# Engineering an antibody against formate dehydrogenase subunit delta

A lone histidine sits on a helix of bacterial formate dehydrogenase subunit delta, about one turn from a lysine and a phenylalanine. This patch of polar, charged and aromatic chemistry was part of the target site for an antibody Fv. All structures were computed, and each mutation's effect was inferred from a prediction rather than measured.

Target: MRTQREQLLVMLNQIIDNNSYDRSPEQTADATATHLQKFWARSMKQQIIAYMDEDGSELCETGRLAVQKLQSI

Starting antibody: VH: QVQLVESGGGLVQPGGSLRLSCAASGLTFSDYAFNWVRQAPGKGLEWVSVIFEGGIVVYADSVKGRFTISRHNSKNTLYLEMNSLRPEDTAVYYCARVLEGEGIRMDVWGQGTTVTVSS VL: DIQLTQSPSSLSASVGDRVTITCQASQDFGFNINWYQQKPGKAPKLLIYDTSKLHTGVPSRFSASGSGTDFTFTISSLQPEDIATYYCQHGIINSGNSKTFGGGTKVEIK

Predicted starting complex, target first:
Amino acid sequence: MRTQREQLLVMLNQIIDNNSYDRSPEQTADATATHLQKFWARSMKQQIIAYMDEDGSELCETGRLAVQKLQSI
Amino acid sequence: QVQLVESGGGLVQPGGSLRLSCAASGLTFSDYAFNWVRQAPGKGLEWVSVIFEGGIVVYADSVKGRFTISRHNSKNTLYLEMNSLRPEDTAVYYCARVLEGEGIRMDVWGQGTTVTVSS
Amino acid sequence: DIQLTQSPSSLSASVGDRVTITCQASQDFGFNINWYQQKPGKAPKLLIYDTSKLHTGVPSRFSASGSGTDFTFTISSLQPEDIATYYCQHGIINSGNSKTFGGGTKVEIK
Repeated sequence: MRTQREQLLVMLNQIIDNNSYDRSPEQTADATATHLQKFWARSMKQQIIAYMDEDGSELCETGRLAVQKLQSI
Repeated sequence: QVQLVESGGGLVQPGGSLRLSCAASGLTFSDYAFNWVRQAPGKGLEWVSVIFEGGIVVYADSVKGRFTISRHNSKNTLYLEMNSLRPEDTAVYYCARVLEGEGIRMDVWGQGTTVTVSS
Repeated sequence: DIQLTQSPSSLSASVGDRVTITCQASQDFGFNINWYQQKPGKAPKLLIYDTSKLHTGVPSRFSASGSGTDFTFTISSLQPEDIATYYCQHGIINSGNSKTFGGGTKVEIK
């Protein structure tokens, strides 16, 4: 059974994949962070940020960058 | 006074193409994200695609690679270019304005345009 | 993916009856639910946003509430003009997730 954190990671990776066509990792991370900011619930954003602050070991490099950009908003 | 009007629907054979348009009035078009949502005959609502203010797009898996959403801000028009059409794409296609906030809320809808894909 | 299950799929009630529709989310992420009304042959209209807030111009006989995975929509006194299909919707777009709407509840008058 998938935890909420695991489900959020799956959802994040789907967003990254959708935004990666014809883009650099930096551009993909920008687009991903924009998506999270506009359309994820506050609790989802807080949970993914908290996971990165905790250790973030299952975030891919683009995912780490996107969550860092989300925090800067 | 905000109004969305879809056009471009019609009858097309499998493998064919259509381009839908959604003309918007009574709003600052560039400030909003927009969706396409479809409804097959006798079925429920199905989200198809969204385009954000900055031009970022997201597609449902069922249409990814076949459909292209786009916008022309100076013409106040949203587009859906549909290629490689299949019978299961048969539906009424609605455009809908998205208000910003948690999740997507669609406060203004067009009346829809009908796409029929059959041999 | 976050799926919404609406119950019932259809119902018949008399004018003046209290009608309740439920919407259950497959997971709880603290998100809100929106409710739409679609009359036969017409486009959907937003009735309720952010779980419980009435959209502008919506009659007060419509209300909704919920949290976690369990959400309800209520018509306190059914009117003839309320014949429609009602949809719940979460607004969490995952890339590729097309299942943002519930399956709908068709409301008819006896």

Residues are numbered sequentially along each chain. Initially, heavy-chain Phe52 lay against target His35 and Phe39, heavy-chain Glu53 paired with target Lys38, and light-chain Phe29 nestled among target Gln4, Gln7, Leu8 and Met44. Each mutant was compared with the working design, the best obtained up to that point.

## Mutant 1

According to the structural model, heavy-chain Gly101Met + light-chain Gly91Ile left binding essentially unaffected. Heavy-chain glycine had grazed target Lys38, and methionine found no stable partner. Light-chain position 91 only brushed target Phe39 before and after. The added bulk was not kept.

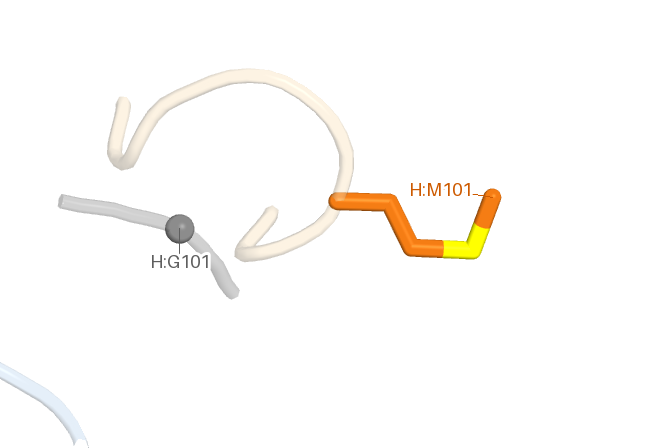
Heavy-chain Gly101Met is overlaid with the old residue gray and the new orange, with no target residue (otherwise blue) near enough to draw. In every panel, a dashed line is a polar contact in that particular model; a bond that most other predictions lack is treated as absent in the text.

## Mutant 2

For heavy-chain Gly103Thr + light-chain Asn94Val, the predicted verdict was an equivalent binder. Valine still touched target Met11 but could not make asparagine's hydrogen bond to target Gln14, while threonine had no lasting contact. New interactions elsewhere, including a salt bridge from light-chain Asp1 to target Arg2, may have compensated. Neither mutation was retained.

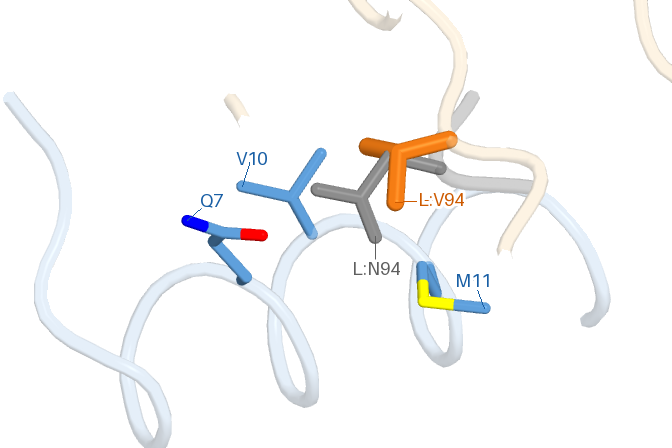
Light-chain Asn94Val is overlaid beside target Gln7, Val10 and Met11.

## Mutant 3

In silico, the affinity of heavy-chain Ile56Leu + Gly101Phe was on par with the working design, which stayed in place. Leucine loosened isoleucine's packing against target Ala31 and Thr34, and phenylalanine merely skimmed target Lys38 and Arg42. Heavy-chain Glu102 gained a salt bridge to that arginine, perhaps offsetting the looser fit.

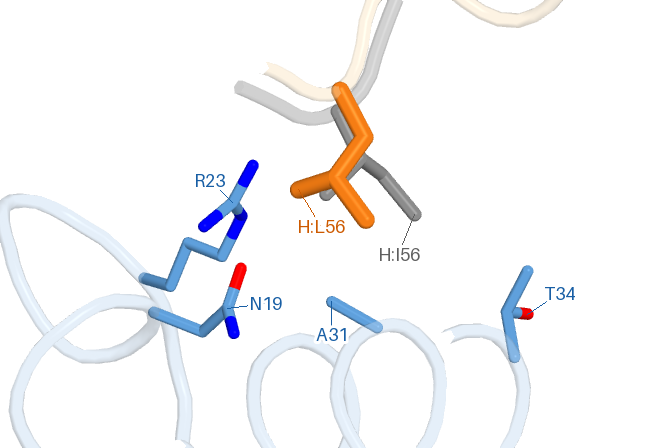
Heavy-chain Ile56Leu is shown with target Asn19, Arg23, Ala31 and Thr34.

## Mutant 4

With heavy-chain Ile56Val + light-chain Ile92Val, predicted binding appeared unaffected. Each side chain became a carbon shorter. The heavy-chain valine held target Ala31 but released Thr34, and the light-chain valine held target Met44 but released Trp40. The trimming was tolerated but not adopted.

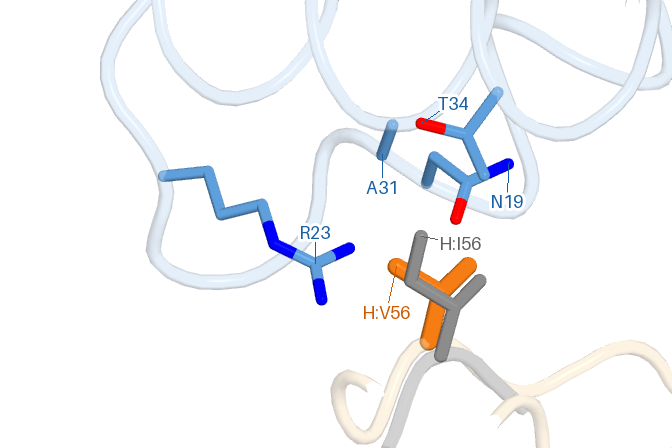
Heavy-chain Ile56Val is shown with target Asn19, Arg23, Ala31 and Thr34.

## Mutant 5

According to the model, heavy-chain Val58Tyr + light-chain Gly91Val left binding about the same. Tyrosine turned a glancing contact with target His35 into packing, while light-chain position 91 still hardly reached target Phe39. Meanwhile, heavy-chain Val57 lost its backbone hydrogen bond to target Asn18. The starting antibody remained the working design.

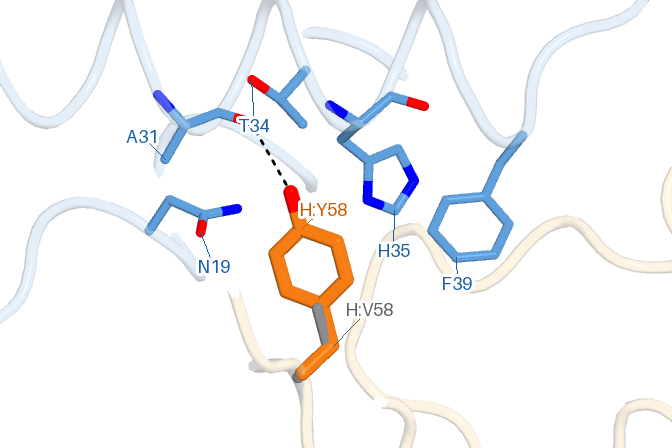
Heavy-chain Val58Tyr is overlaid near target Asn19, His35 and Phe39.

## Mutant 6

For heavy-chain Phe52Glu, the predicted verdict was an improved binder. In CDR-H2, glutamate preserved the packing against target His35 and Phe39 and added a hydrogen bond to the histidine. A carboxylate can accept a bond from histidine's ring, and its charge plausibly suited nearby target Lys38. This mutant became the working design.

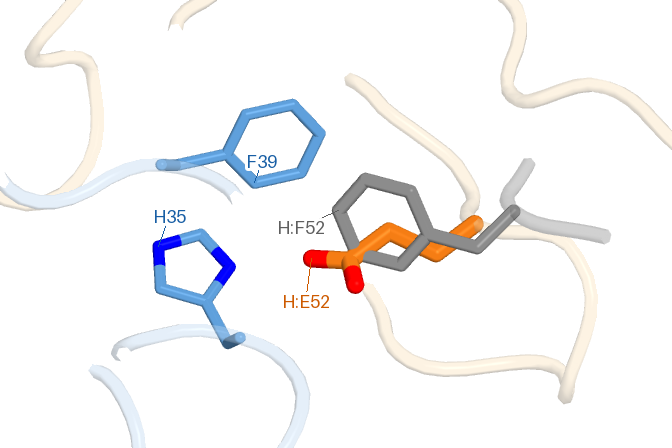
Heavy-chain Phe52Glu is shown with target His35 and Phe39.

## Mutant 7

In silico, the affinity of heavy-chain Glu52Lys + Gly101Ala declined sharply. Lysine gave up target His35 and lay against target Lys38 and Phe39, alanine found no steady partner, and the antibody shifted on the target. Repulsion between the lysines was a plausible cause, although the mutations were not separated. Both were discarded.

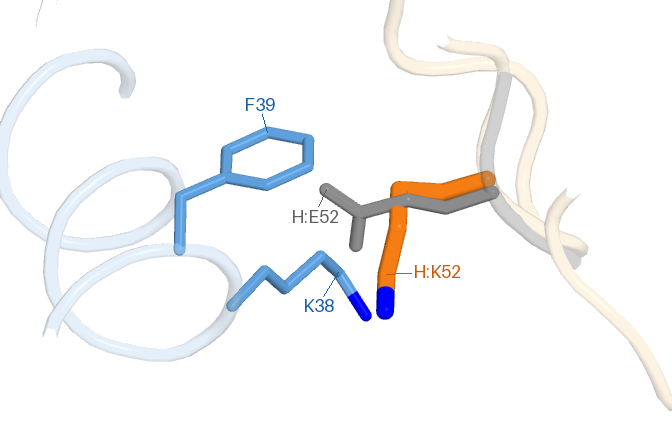
Heavy-chain Glu52Lys is overlaid beside target Lys38 and Phe39.

## Mutant 8

With heavy-chain Ile56Glu + light-chain Ser95Asn, predicted binding appeared greatly diminished. Glutamate exchanged packing against target Ala31 and Thr34 for a salt bridge to target Arg23, and heavy-chain Glu52 lost hold of target His35. Asparagine, like serine, hydrogen-bonded to target Gln14. The new ion pair apparently could not repay the losses, and the mutant was dropped.

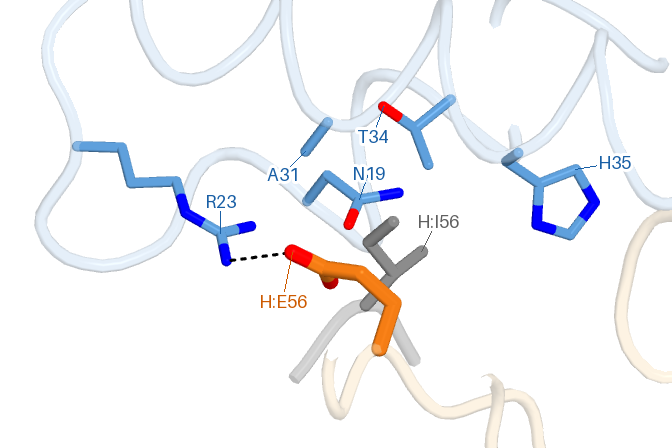
Heavy-chain Ile56Glu is shown with target Arg23, Ala31, Thr34 and His35.

## Mutant 9

According to the model, heavy-chain Ile56Tyr + light-chain Gly30Trp decreased binding. Tyrosine left target Ala31 and Thr34 for Asn18, Asn19 and His35. Tryptophan reached target Gln4, Ser43 and Gln47, where glycine had made little contact. However, backbone hydrogen bonds to target Gln14, Asn19 and Ser43 disappeared, suggesting that the large rings disturbed the loops. Neither was kept.

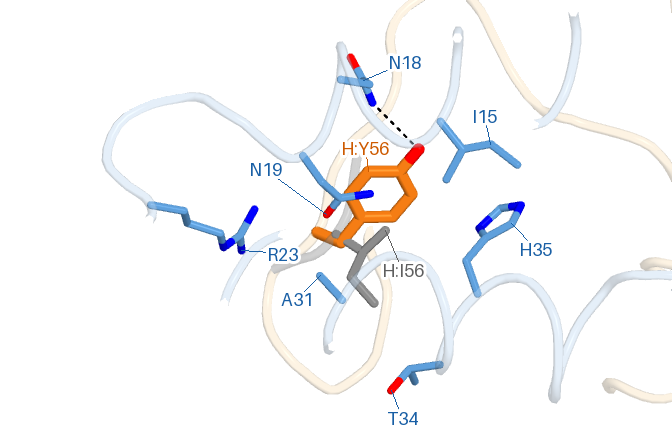
Heavy-chain Ile56Tyr is shown with target Asn18, Asn19, Ala31, Thr34 and His35.

## Mutant 10

For heavy-chain Glu52Tyr, the predicted verdict was a severely impaired binder. Like glutamate, tyrosine hydrogen-bonded to target His35 and lay against it and Phe39, so the contacts did not explain the decline. Glutamate's charge or smaller size may have mattered more than the hydrogen bond, and glutamate stayed.

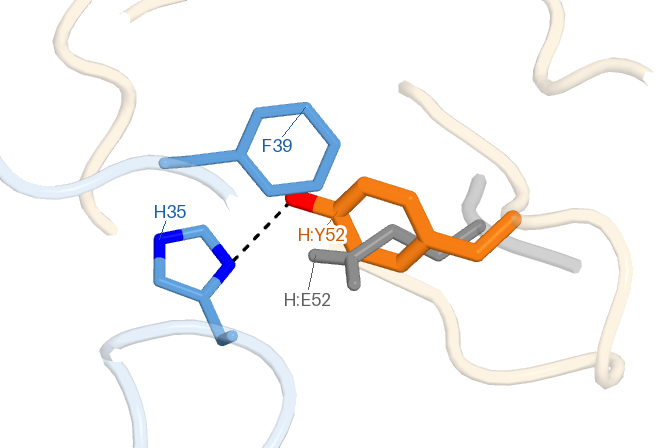
Heavy-chain Glu52Tyr is shown with target His35 and Phe39.

## Mutant 11

In silico, the affinity of heavy-chain Glu52Leu + Gly103Phe declined relative to the working design. Leucine touched target Lys38 and Phe39 but lost His35, while phenylalanine gained packing against target Ala41. New salt bridges from CDR-H3 did not rescue the mutant, which was set aside. The result fitted a preference for glutamate at heavy-chain position 52.

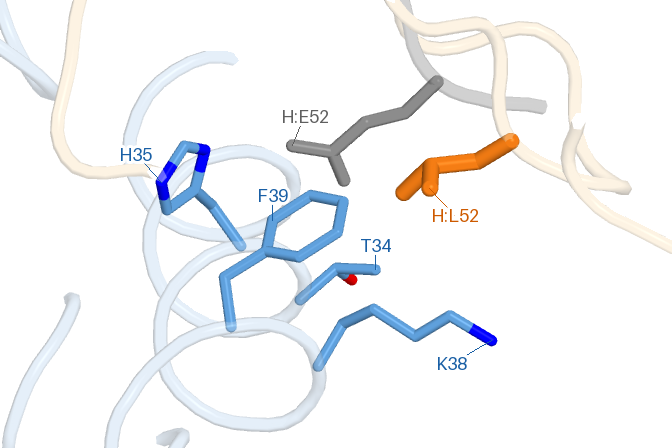
Heavy-chain Glu52Leu is shown with target Thr34, His35, Lys38 and Phe39.

## Mutant 12

With heavy-chain Val58Tyr, predicted binding appeared unchanged. Where valine had scarcely reached, tyrosine met target Ile15, Asn18 and His35 and hydrogen-bonded to target Asn19 and His35. Heavy-chain Glu52 lost its own contacts with the histidine, suggesting that one partner had simply replaced another. The mutation was not retained.

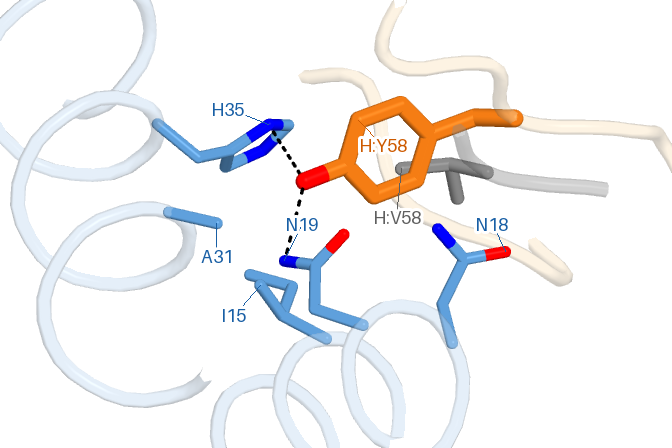
Heavy-chain Val58Tyr is shown with target Ile15, Asn18, Asn19 and His35.

## Mutant 13

According to the model, heavy-chain Ile56Val + light-chain Ile93Leu greatly increased binding. Valine maintained packing against both target Ala31 and Thr34. In CDR-L3, a marginal contact between position 93 and target His35 became a backbone hydrogen bond, and light-chain Ser95 switched its hydrogen bonding from target Gln14 to Asn18.

Because the same valine had appeared in a neutral pair in mutant 4, leucine may have helped by reseating its loop. The backgrounds differed, however, so neither mutation could take sole credit. Both entered the working design.

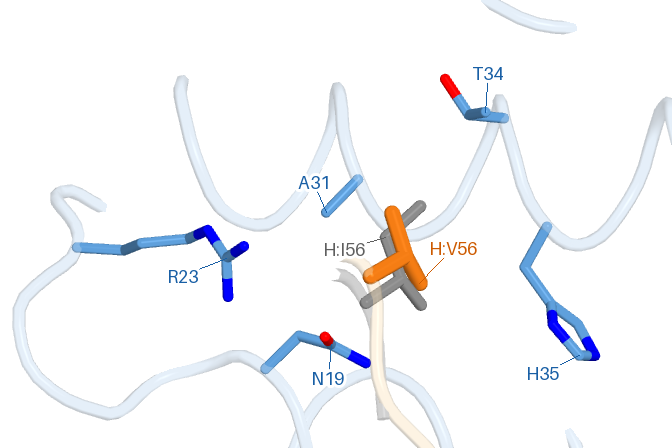
Heavy-chain Ile56Val is shown with target Ala31, Thr34 and His35.

## Mutant 14

For heavy-chain Glu100Asp + light-chain Gly96Glu, the predicted verdict was an improved binder. Heavy-chain Glu100 had lacked a stable partner, whereas the shorter aspartate formed a salt bridge with target Lys38. The light-chain mutation exchanged a backbone hydrogen bond to target Gln14 for a salt bridge to target Arg2. Either ion pair, or both, may have outweighed the loss of light-chain Leu93's bond to target His35. Both mutations were carried forward.

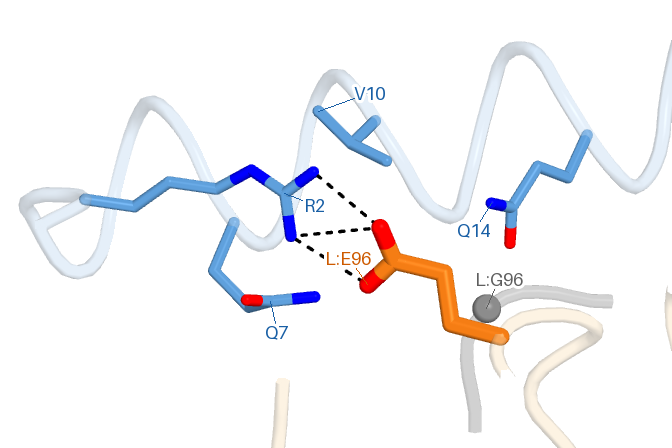
Light-chain Gly96Glu is shown with target Arg2, Gln7, Val10 and Gln14.

## Mutant 15

In silico, the affinity of light-chain Phe29Arg fell far below that of the working design. Arginine kept contact with target Ser43 and Met44 and hydrogen-bonded to target Gln7, but lost the ring's packing against target Gln4, Gln7 and Leu8. A flexible, charged side chain probably suited this partly hydrophobic surface poorly, and it was rejected.

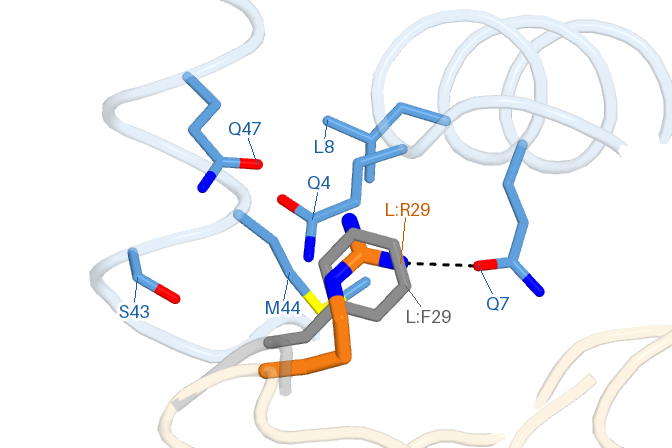
Light-chain Phe29Arg is shown with target Gln4, Gln7, Leu8, Ser43 and Met44.

## What the target wants from a binder

Mutant 14 was the best design overall, with a confidently modelled interface and predicted binding far better than at the start. It carried heavy-chain Phe52Glu + Ile56Val + Glu100Asp and light-chain Ile93Leu + Gly96Glu.

Final antibody: VH: QVQLVESGGGLVQPGGSLRLSCAASGLTFSDYAFNWVRQAPGKGLEWVSVIEEGGVVVYADSVKGRFTISRHNSKNTLYLEMNSLRPEDTAVYYCARVLDGEGIRMDVWGQGTTVTVSS VL: DIQLTQSPSSLSASVGDRVTITCQASQDFGFNINWYQQKPGKAPKLLIYDTSKLHTGVPSRFSASGSGTDFTFTISSLQPEDIATYYCQHGILNSENSKTFGGGTKVEIK

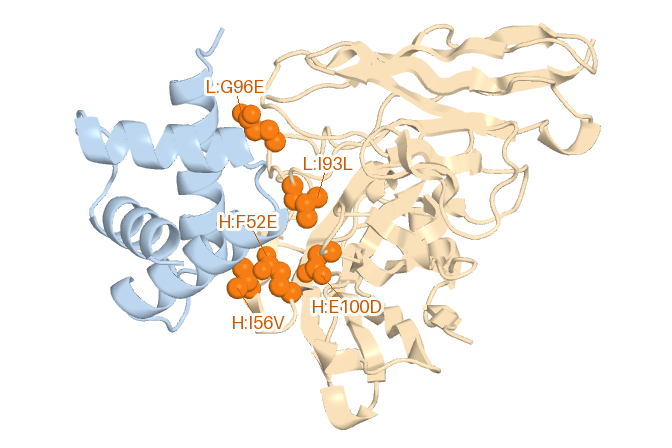
The final complex is shown with the target pale blue, the antibody pale orange and the mutated side chains as orange spheres.

The predictions favored acidic residues around target His35 and Lys38, most clearly glutamate at heavy-chain position 52. They also favored phenylalanine over arginine at light-chain position 29, against target Leu8 and Met44. Evidence from paired mutations supported a compact aliphatic residue at heavy-chain position 56, facing target Ala31 and Thr34, together with leucine at light-chain position 93. It likewise supported heavy-chain Asp100 and light-chain Glu96, opposite target Lys38 and Arg2.

The predictions disfavored aromatic residues at heavy-chain position 52, along with pairs that put lysine or leucine there, or glutamate or tyrosine at heavy-chain position 56. No mutant that replaced a loop glycine with a hydrophobic residue improved. On this surface, the predictions favored preserving close hydrophobic packing and matching the target's charges over adding bulk.